Side-chain substitutions in a nanobody designed against a MarR family protein

A surface that mixes exposed hydrocarbon with both kinds of charge is an awkward one to cover. A binder has to shield the nonpolar parts from water while supplying partners for any polar groups it buries. This was the problem posed by a site on a MarR family protein from Actinomycetes, approached here with a 120-residue nanobody. All structures and outcomes were computed, so each comparison reflects a predicted interface and no measured affinity.

Target sequence: MPDGQHEAAVRRFVEQFGMLLTDSGIPRMPARVFAYVLADDAETYTAGDLASGLQVSPAAVSGAVRQLVQMGLLARERAPGSRVDHYRVYDDDVWSAISAKQLLVLGRYEEVLTEGVELLDLDRPGGRRVYETREFYRFMGSELAGVIRRWSEYRRDLFADDDRDALT

Starting nanobody: QVQLVETGGGLVQAGGSLRLSCAASGNISSIEVMGWFRQAPGKQRELVAAIYKLGSTIYADSVKGRFTISRDNTKGSVYLQMNSLKPEDTAVYYCAADDLRNPNLFLSYWGRGTQVTVSS

Co-folded model of the target and the binder:
């Protein structure tokens, strides 16, 4: 793919996926920076690189990278002798990191529902419904933990042949 | 804004023990959950243990009975007592925290990590 067509494709993806993330509650500029870092080929970035790639001011990017670093999605680095920070994806399996929050949210629901089970009478319809609801969240938490483990296995195999070719 | 700083990592022989500490600073009153994740080279980051404000805990199956998580809500600190350590426990251990009330897809706060190395 010619470089100009590739750059245009990356920008289209950033707008589409960035908008989806924004609709899900992520602030607009962090969403766009994350989408860009996900799709772009570089391994590390300066704030200037990100600003250029997104066609925005460095000031607009500065706040976004701080938020992404605070969230653990980017790692901040400063090479010896460098006057500027570089940023890279903190974890090459970001999808497991996203799923980890969902696992903890399910655990919070289970915690609160367990207090309800202890307070309410199982012989009453309300107590029974709360008990069943607690069991649903307990089941979902166990299943999600399994899904995350299976993703790790699936991910290792996605590019197995490419890993052997990447010996160069 | 919350900052997390891990301490207590190091090199230990198999069967030994380590205690990890994570100190939270900033607006810590909103933190609902604190916990530990670990990542070995070439592996995904995985939940090790977490503890909620009210004291409920979650442990990975691989560490149950060997690791104990505890929390001081007043200080905003979380601790991981790691006993009967195995070479398989070798990883970078990260402290993480979240209020679980925000709509973000990701945990809000992560430490930089501390290396734990268990020699055979």
């Amino acid at each position: 793919m010619p470089d100009g067509q590739h750059e245009a494709a990356v920008r289209r993806f950033v707008e589409q996926f960035g908008m989806l993330l924004t609709d899900s509650g992520i602030p607009r500029m962090p969403a766009r920076v994350f989408a860009y870092v996900l799709a772009d080929d570089a391994e590390t970035y300066t704030a200037g690189d990100l600003a250029s790639g997104l066609q925005v001011s460095p000031a607009a990017v500065s706040g976004a990278v701080r938020q992404l670093v605070q969230m653990g999605l980017l790692a901040r680095e400063r090479a010896p002798g460098s006057r500027v920070d570089h940023y890279r994806v903190y974890d090459d399996d970001v999808w497991s990191a996203i799923s980890a929050k969902q696992l903890l949210v399910l655990g919070r629901y289970e915690e609160v529902l367990t207090e309800g089970v202890e307070l309410l009478d199982l012989d009453r319809p309300g107590g029974r419904r709360v008990y069943e609801t607690r069991e649903f969240y307990r089941f979902m938490g166990s299943e999600l933990a399994g899904v995350i483990r299976r993703w790790s296995e699936y991910r290792r195999d996605l590019f197995a042949d490419d890993d052997r070719d990447a010996l160069t | 804004q919350v900052q997390l700083v891990e301490t207590g990592g190091g090199l230990v022989q198999a069967g030994g023990s380590l205690r990890l500490s994570c100190a939270a600073s900033g607006n810590i009153s909103s933190i609902e959950v604190m916990g530990w994740f670990r990542q070995a080279p070439g592996k995904q980051r995985e939940l090790v243990a977490a503890i909620y404000k009210l004291g409920s805990t979650i442990y990975a199956d691989s560490v149950k009975g060997r690791f104990t998580i505890s929390r001081d809500n007043t200080k905003g600190s979380v601790y991981l007592q790691m006993n009967s350590l195995k070479p398989e426990d070798t990883a970078v251990y990260y402290c993480a925290a979240d209020d679980l009330r925000n709509p973000n897809l990701f945990l809000s706060y992560w430490g930089r990590g501390t290396q734990v190395t268990v020699s055979s």

Residues are numbered sequentially along each chain, without an antibody numbering scheme. On the target, a helical stretch presented Ile98 and Leu104 among the charged Lys101, Arg108 and Glu111, with Met71, Gly72, Tyr90 and Asp92 to one side. The nanobody's CDR1 and CDR2 loops faced the Arg108 end, while CDR3 lay around Lys101 and Ile98. Each variant was made from the best design so far and compared with it, and all substitutions were in the binder.

The first variant changed Gly55 to Glu in CDR2 and Asn104 to Ser in CDR3, and was predicted to bind better. Position 55 only grazed target Glu111 before and after, and position 104 kept its backbone hydrogen bond to target Lys101. Elsewhere, the binder's Phe37 and Leu47 came to rest against target Leu104 and Leu103, respectively. Closer packing may have helped, but neither substitution could be credited alone. Both were carried forward.

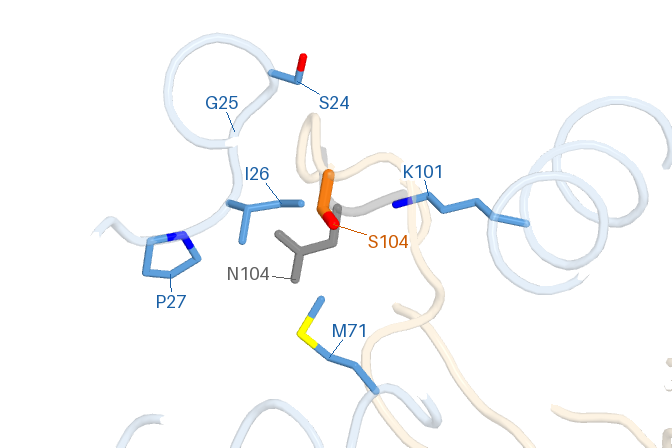
Asn104 to Ser near target Met71 and Lys101, with the old side chain in gray, the new one in orange and target residues in blue. In every panel, a dashed line is a polar contact in that particular model; the text counts only contacts that most of the models share.

With Phe106 to Arg in CDR3, predicted affinity increased. The phenyl ring had lain among the target's nonpolar Ile26, Met71, Leu73, Val94, Ala97 and Ile98. Arginine instead rested against target Gly72 and Tyr90, hydrogen-bonded to the Gly72 backbone and formed a salt bridge with Asp92. The pose shifted, and binder residues 104 and 105 paired their backbones with those of target Gln70 and Met71. A long side chain with a positive tip apparently suited this polar margin, and the variant became the best design so far.

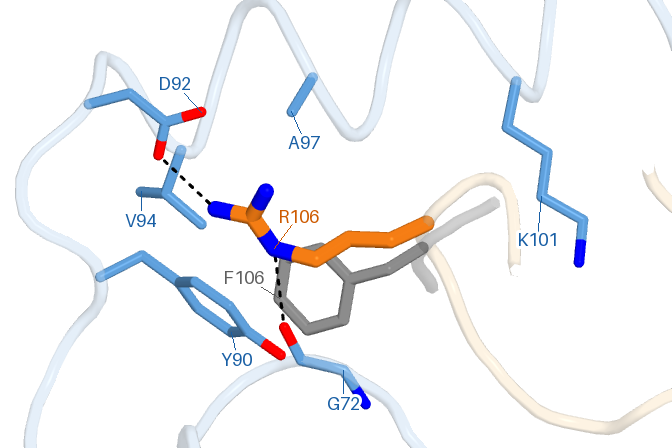
Phe106 to Arg near target Gly72, Tyr90 and Asp92, with the old binder laid onto the new pose.

Tyr52 to Trp in CDR2, combined with Ser104 to Phe, was predicted to bind much worse. Tyr52 had lain along target Leu104, Gly107, Arg108 and Glu111, hydrogen-bonding to the Leu104 backbone, while Ser104 had sat at the backbone pairing with target Gln70. Crowding by either larger ring was plausible, but the model gave no reliable complex to inspect.

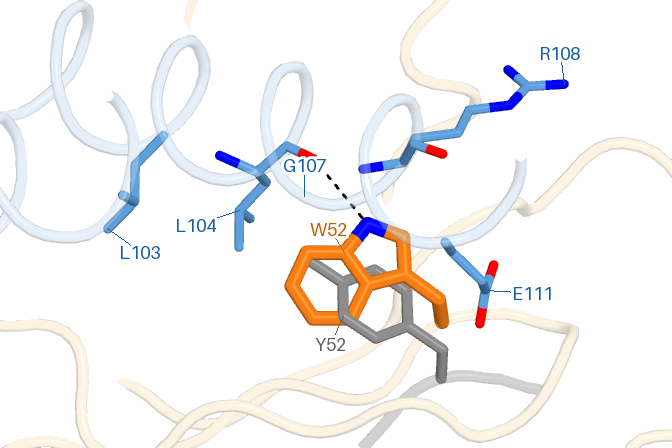
Tyr52 to Trp beside target Leu104, Gly107, Arg108 and Glu111.

Ser56 to Glu in CDR2 and Leu107 to Gln in CDR3 together reduced predicted binding sharply. Ser56 had hydrogen-bonded to target Glu111, and Leu107 had covered target Lys101 and Leu104. The variant could not be placed with confidence. It may have suffered from setting one carboxylate against another, from putting an amide on a nonpolar patch, or from both.

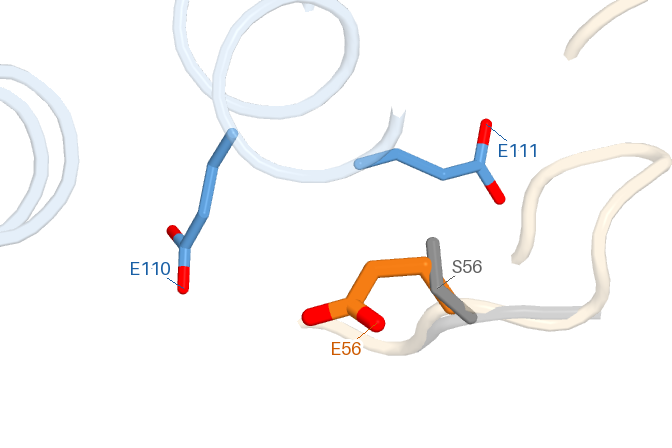
Ser56 to Glu near target Glu110 and Glu111, with the variant laid onto the earlier pose.

On its own, Ser104 to Thr lowered predicted affinity. Threonine touched target Met71 and added a hydrogen bond to Lys101, but its backbone no longer paired with target Gln70, and binder Arg106 lost its salt bridge to target Asp92. The extra methyl group probably nudged the loop out of position, at a cost the new contacts did not repay.

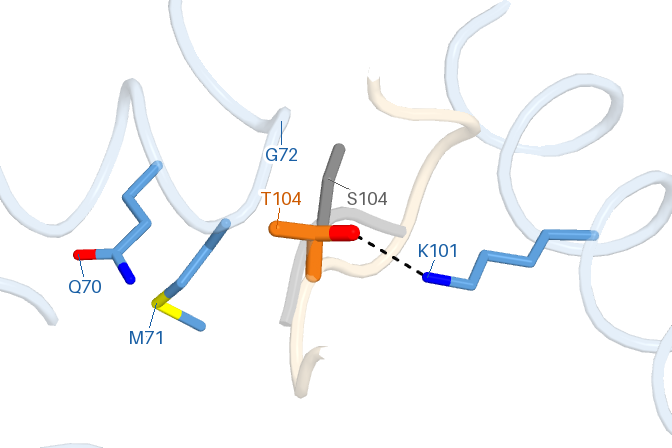
Ser104 to Thr among target Gln70, Met71, Gly72 and Lys101.

A variant with Glu32 to Ala in CDR1 and Tyr52 to Trp was predicted to bind worse. Tryptophan reproduced the contacts of tyrosine, whereas alanine gave up the salt bridge from Glu32 to target Arg108. That loss was a plausible cause, although binder Ser104 also parted from the target Gln70 backbone. Since Trp52 could be accommodated here, Phe104 may have contributed to the larger drop seen earlier.

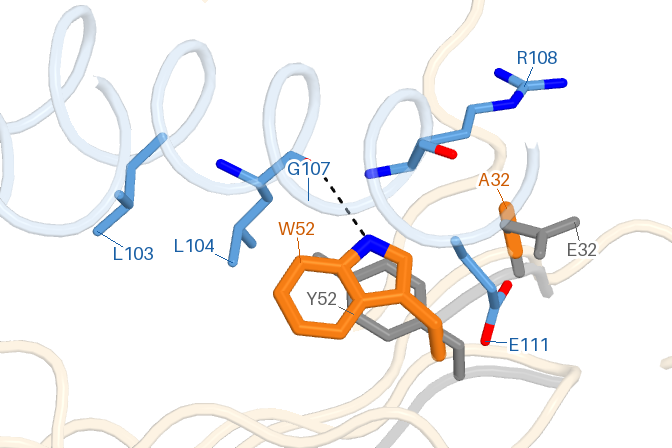
Tyr52 to Trp, made together with Glu32 to Ala, near target Leu104, Arg108 and Glu111.

When Tyr52 to Leu was paired with Arg106 to Met, predicted affinity decreased. Leucine reached only target Gly107 and lacked the hydrogen bond to the Leu104 backbone. Methionine lay against target Gly72, Ala97 and Ile98 but had no charge to offer Asp92. Both ends of the interface thus lost polar contacts, and either loss could have mattered.

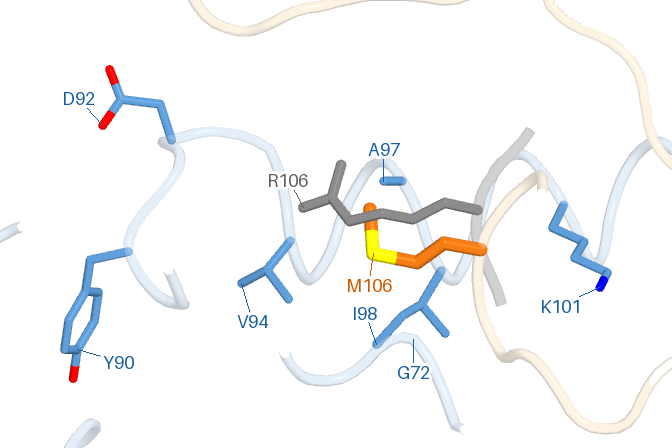
Arg106 to Met near target Gly72, Asp92, Ala97 and Ile98.

Ile31 to Leu in CDR1 left predicted binding essentially unchanged, and was not carried forward. Neither isomer made lasting contact with the target. The backbone bond between binder Ser104 and target Gln70 disappeared, suggesting that this bond alone was not decisive.

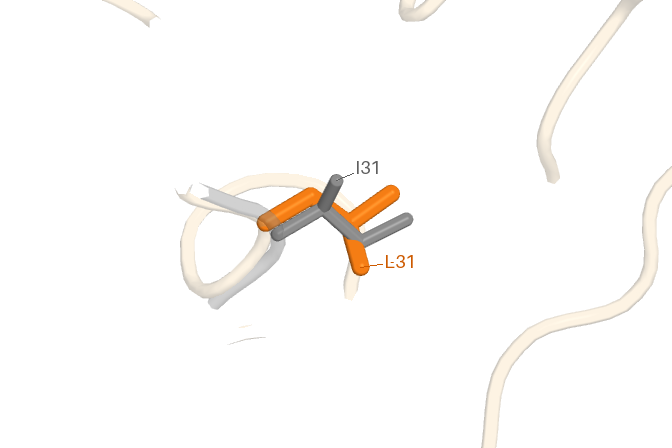
Ile31 to Leu, with no target residue close enough to be drawn.

Changing Leu105 to Ser and Leu107 to Trp, both in CDR3, greatly decreased predicted affinity. Leu105 had nestled against target Met71, Leu73 and Ile98, and Leu107 against target Lys101 and Leu104. No dependable pose emerged. Serine would be expected to leave the first patch poorly covered, while tryptophan may have been too bulky for the second.

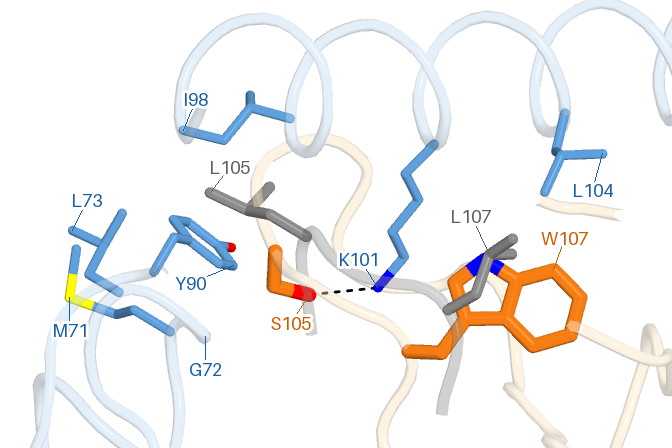
Leu105 to Ser and Leu107 to Trp near target Met71, Leu73, Ile98, Lys101 and Leu104.

Predicted binding fell steeply with Tyr52 to Asp and, in CDR3, Asp98 to Ser. The pair removed the ring lying along the target helix and the salt bridge from Asp98 to target Lys101. It also put an acid near target Glu111. The modelled complex was too uncertain to distinguish among these effects.

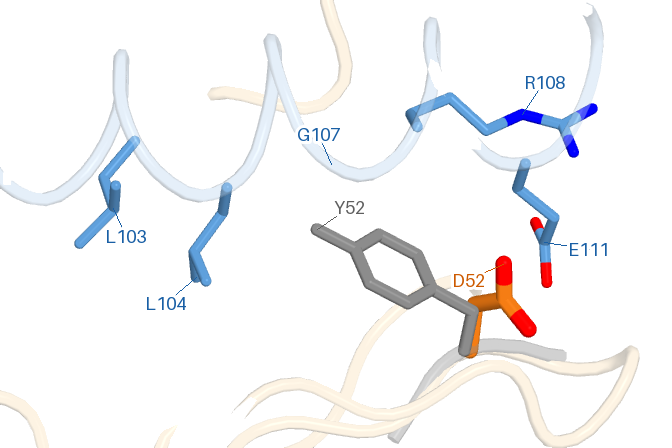
Tyr52 to Asp near target Leu104, Arg108 and Glu111, with the variant laid onto the earlier pose.

The combination of Ser104 to Asp and Arg106 to Leu was predicted to bind far worse. Aspartate kept the backbone bond to target Lys101 but formed no salt bridge with it, and lost the pairing with Gln70. Leucine touched target Gly72, Tyr90, Ala97 and Ile98 without replacing arginine's polar bonds. An unpaired acid may have compounded the loss of the link to target Asp92.

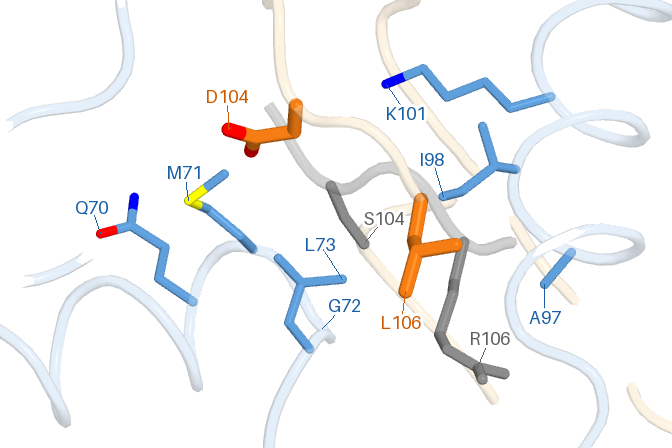
Arg106 to Leu and Ser104 to Asp near target Gln70, Gly72, Ile98 and Lys101.

Arg106 to Trp, made alone, caused a large decrease in predicted affinity. The pose shifted, and the indole settled among target Ile26, Met71, Leu73 and Ile98, much where phenylalanine had been. The bonds to target Gly72 and Asp92 were gone. As in the comparison with phenylalanine, aromatic packing seemed a poor exchange for arginine's polar contacts and the pose that accompanied them.

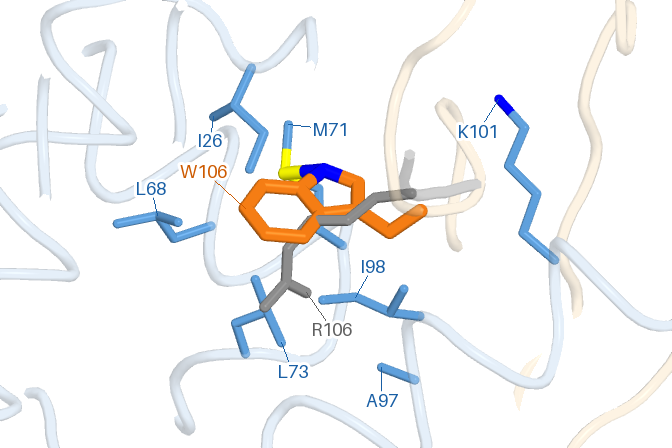
Arg106 to Trp among target Ile26, Met71, Leu73 and Ile98, with the old binder laid onto the new pose.

Glu55 to Asp together with Leu107 to Ser reduced predicted binding. Either acid at position 55 merely brushed target Glu111. Serine, however, made only glancing contacts where leucine had covered target Lys101 and Leu104. Lost nonpolar packing was the likelier explanation, though the substitutions were not tested separately.

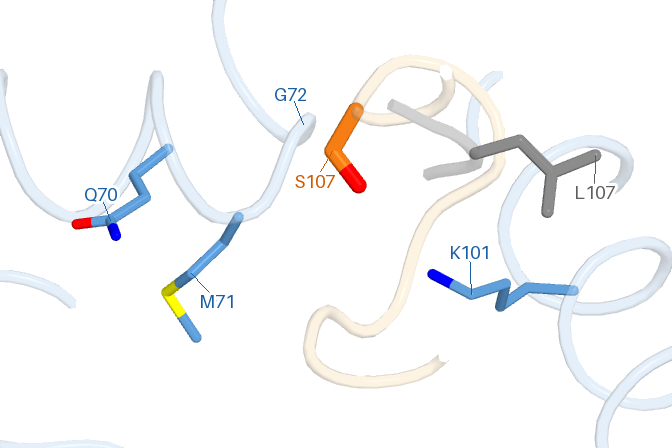
Leu107 to Ser near target Gln70, Met71, Gly72 and Lys101, with the old binder laid onto the new pose.

For Ser56 to Ala with Asp98 to Val, predicted affinity dropped greatly. These substitutions removed the hydroxyl that had bonded to target Glu111 and the carboxylate that had paired with target Lys101. No trustworthy pose was obtained, but leaving those target charges without side-chain partners was a reasonable explanation.

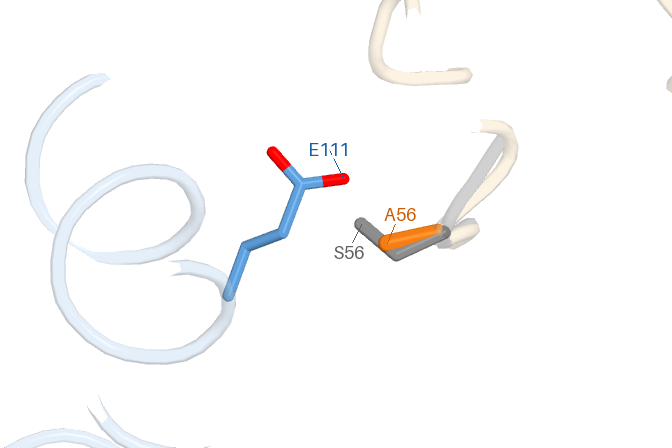
Ser56 to Ala beside target Glu111, with the variant laid onto the earlier pose.

The single substitution Tyr52 to Glu was predicted to bind worse. Glutamate still lay along target Gly107, Arg108 and Glu111 and hydrogen-bonded to the Arg108 backbone, but it lost contact with Leu104 and brought its charge close to Glu111. Reduced coverage and repulsion probably outweighed the new bond.

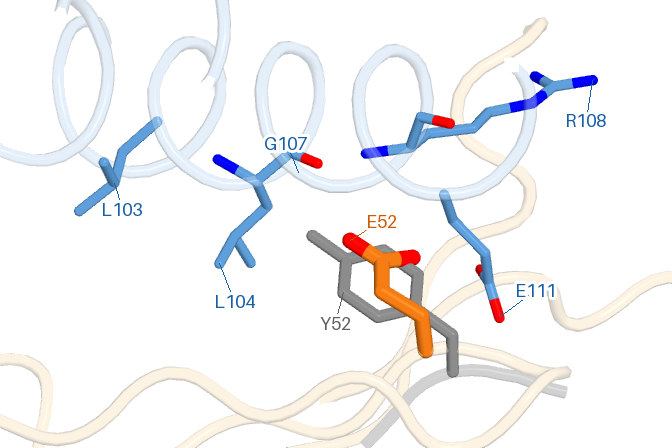
Tyr52 to Glu near target Leu104, Gly107, Arg108 and Glu111.

Predicted binding was reduced by Tyr52 to Val with Leu105 to Asp. Valine touched target Arg108 and Glu111 but fell short of Leu104. Aspartate gained a salt bridge with target Lys101 while losing the packing against Leu73 and Ile98 and the backbone pairing with Met71. The new charge pair apparently could not offset the combined losses.

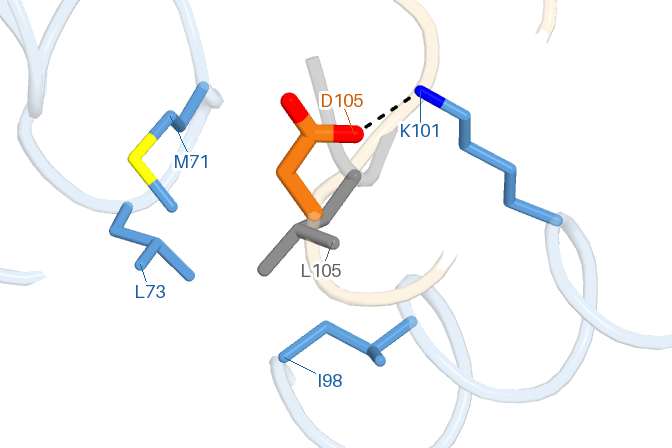
Leu105 to Asp among target Met71, Leu73, Ile98 and Lys101.

Ser104 to Asn and Arg106 to Val gave a variant with lower predicted affinity. Asparagine hydrogen-bonded to the target Gln70 backbone, replacing the backbone-to-backbone pairing. Valine packed against target Gly72, Tyr90, Ala97 and Ile98 but could not bridge to Asp92. The result fitted a preference for arginine without isolating it.

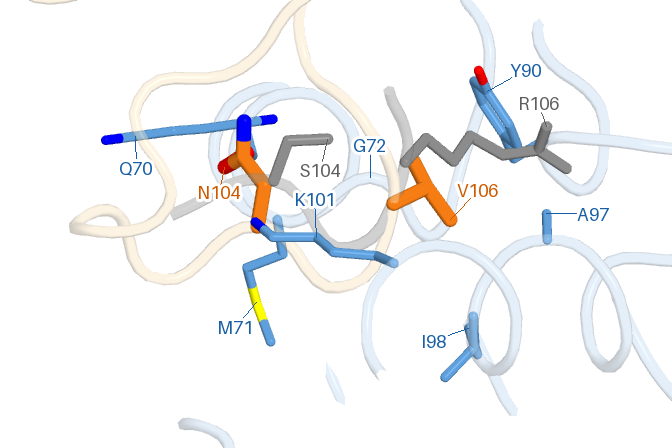
Arg106 to Val and Ser104 to Asn near target Gln70, Gly72, Tyr90 and Ile98.

With Tyr52 to Arg and Leu105 to Asp, the nanobody was predicted to bind much worse. Its placement was uncertain, so new contacts could not be assigned. Asp105 had been less damaging alongside Val52, which implicated Arg52 in the additional drop, perhaps through its length or repulsion from target Arg108.

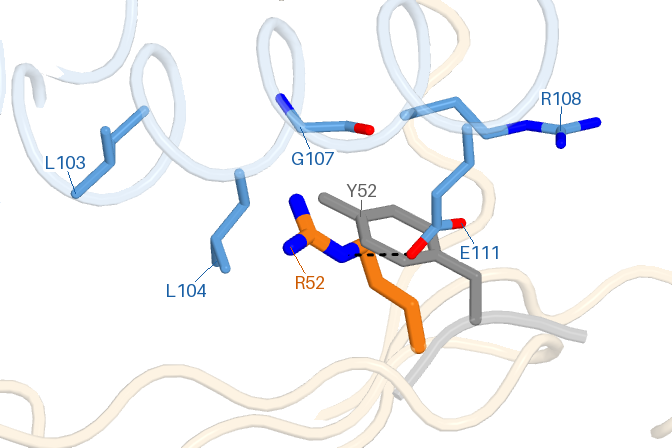
Tyr52 to Arg near target Leu104, Arg108 and Glu111.

The best design overall was the second variant, carrying Gly55 to Glu, Asn104 to Ser and Phe106 to Arg. It was predicted to bind far better than the starting nanobody, although its modelled interface was only moderately confident.

Final nanobody: QVQLVETGGGLVQAGGSLRLSCAASGNISSIEVMGWFRQAPGKQRELVAAIYKLESTIYADSVKGRFTISRDNTKGSVYLQMNSLKPEDTAVYYCAADDLRNPSLRLSYWGRGTQVTVSS

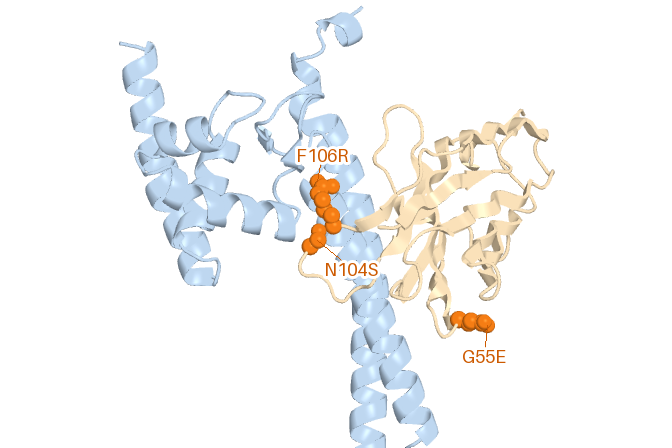
The whole final complex, with the target in pale blue, the binder in pale orange and side chains that differ from the start as orange spheres.

The predictions favored a binder that combined nonpolar packing with well-placed polar partners. Single substitutions supported arginine at position 106, reaching target Gly72 and Asp92, over an aromatic ring. They also supported serine over threonine at 104, and tyrosine over glutamate at 52, where the ring spanned the target helix from Leu104 to Glu111. Evidence from paired substitutions was less direct. It favored leucines at binder positions 105 and 107 to cover target Ile98 and Leu104, acids at 32 and 98 to meet target Arg108 and Lys101, and a small hydrogen-bond donor at 56 for target Glu111. The models argued against bulk at 104, charged or short side chains at 52, polar replacements for the two leucines, and trading the salt bridge at 106 for more hydrophobic contact.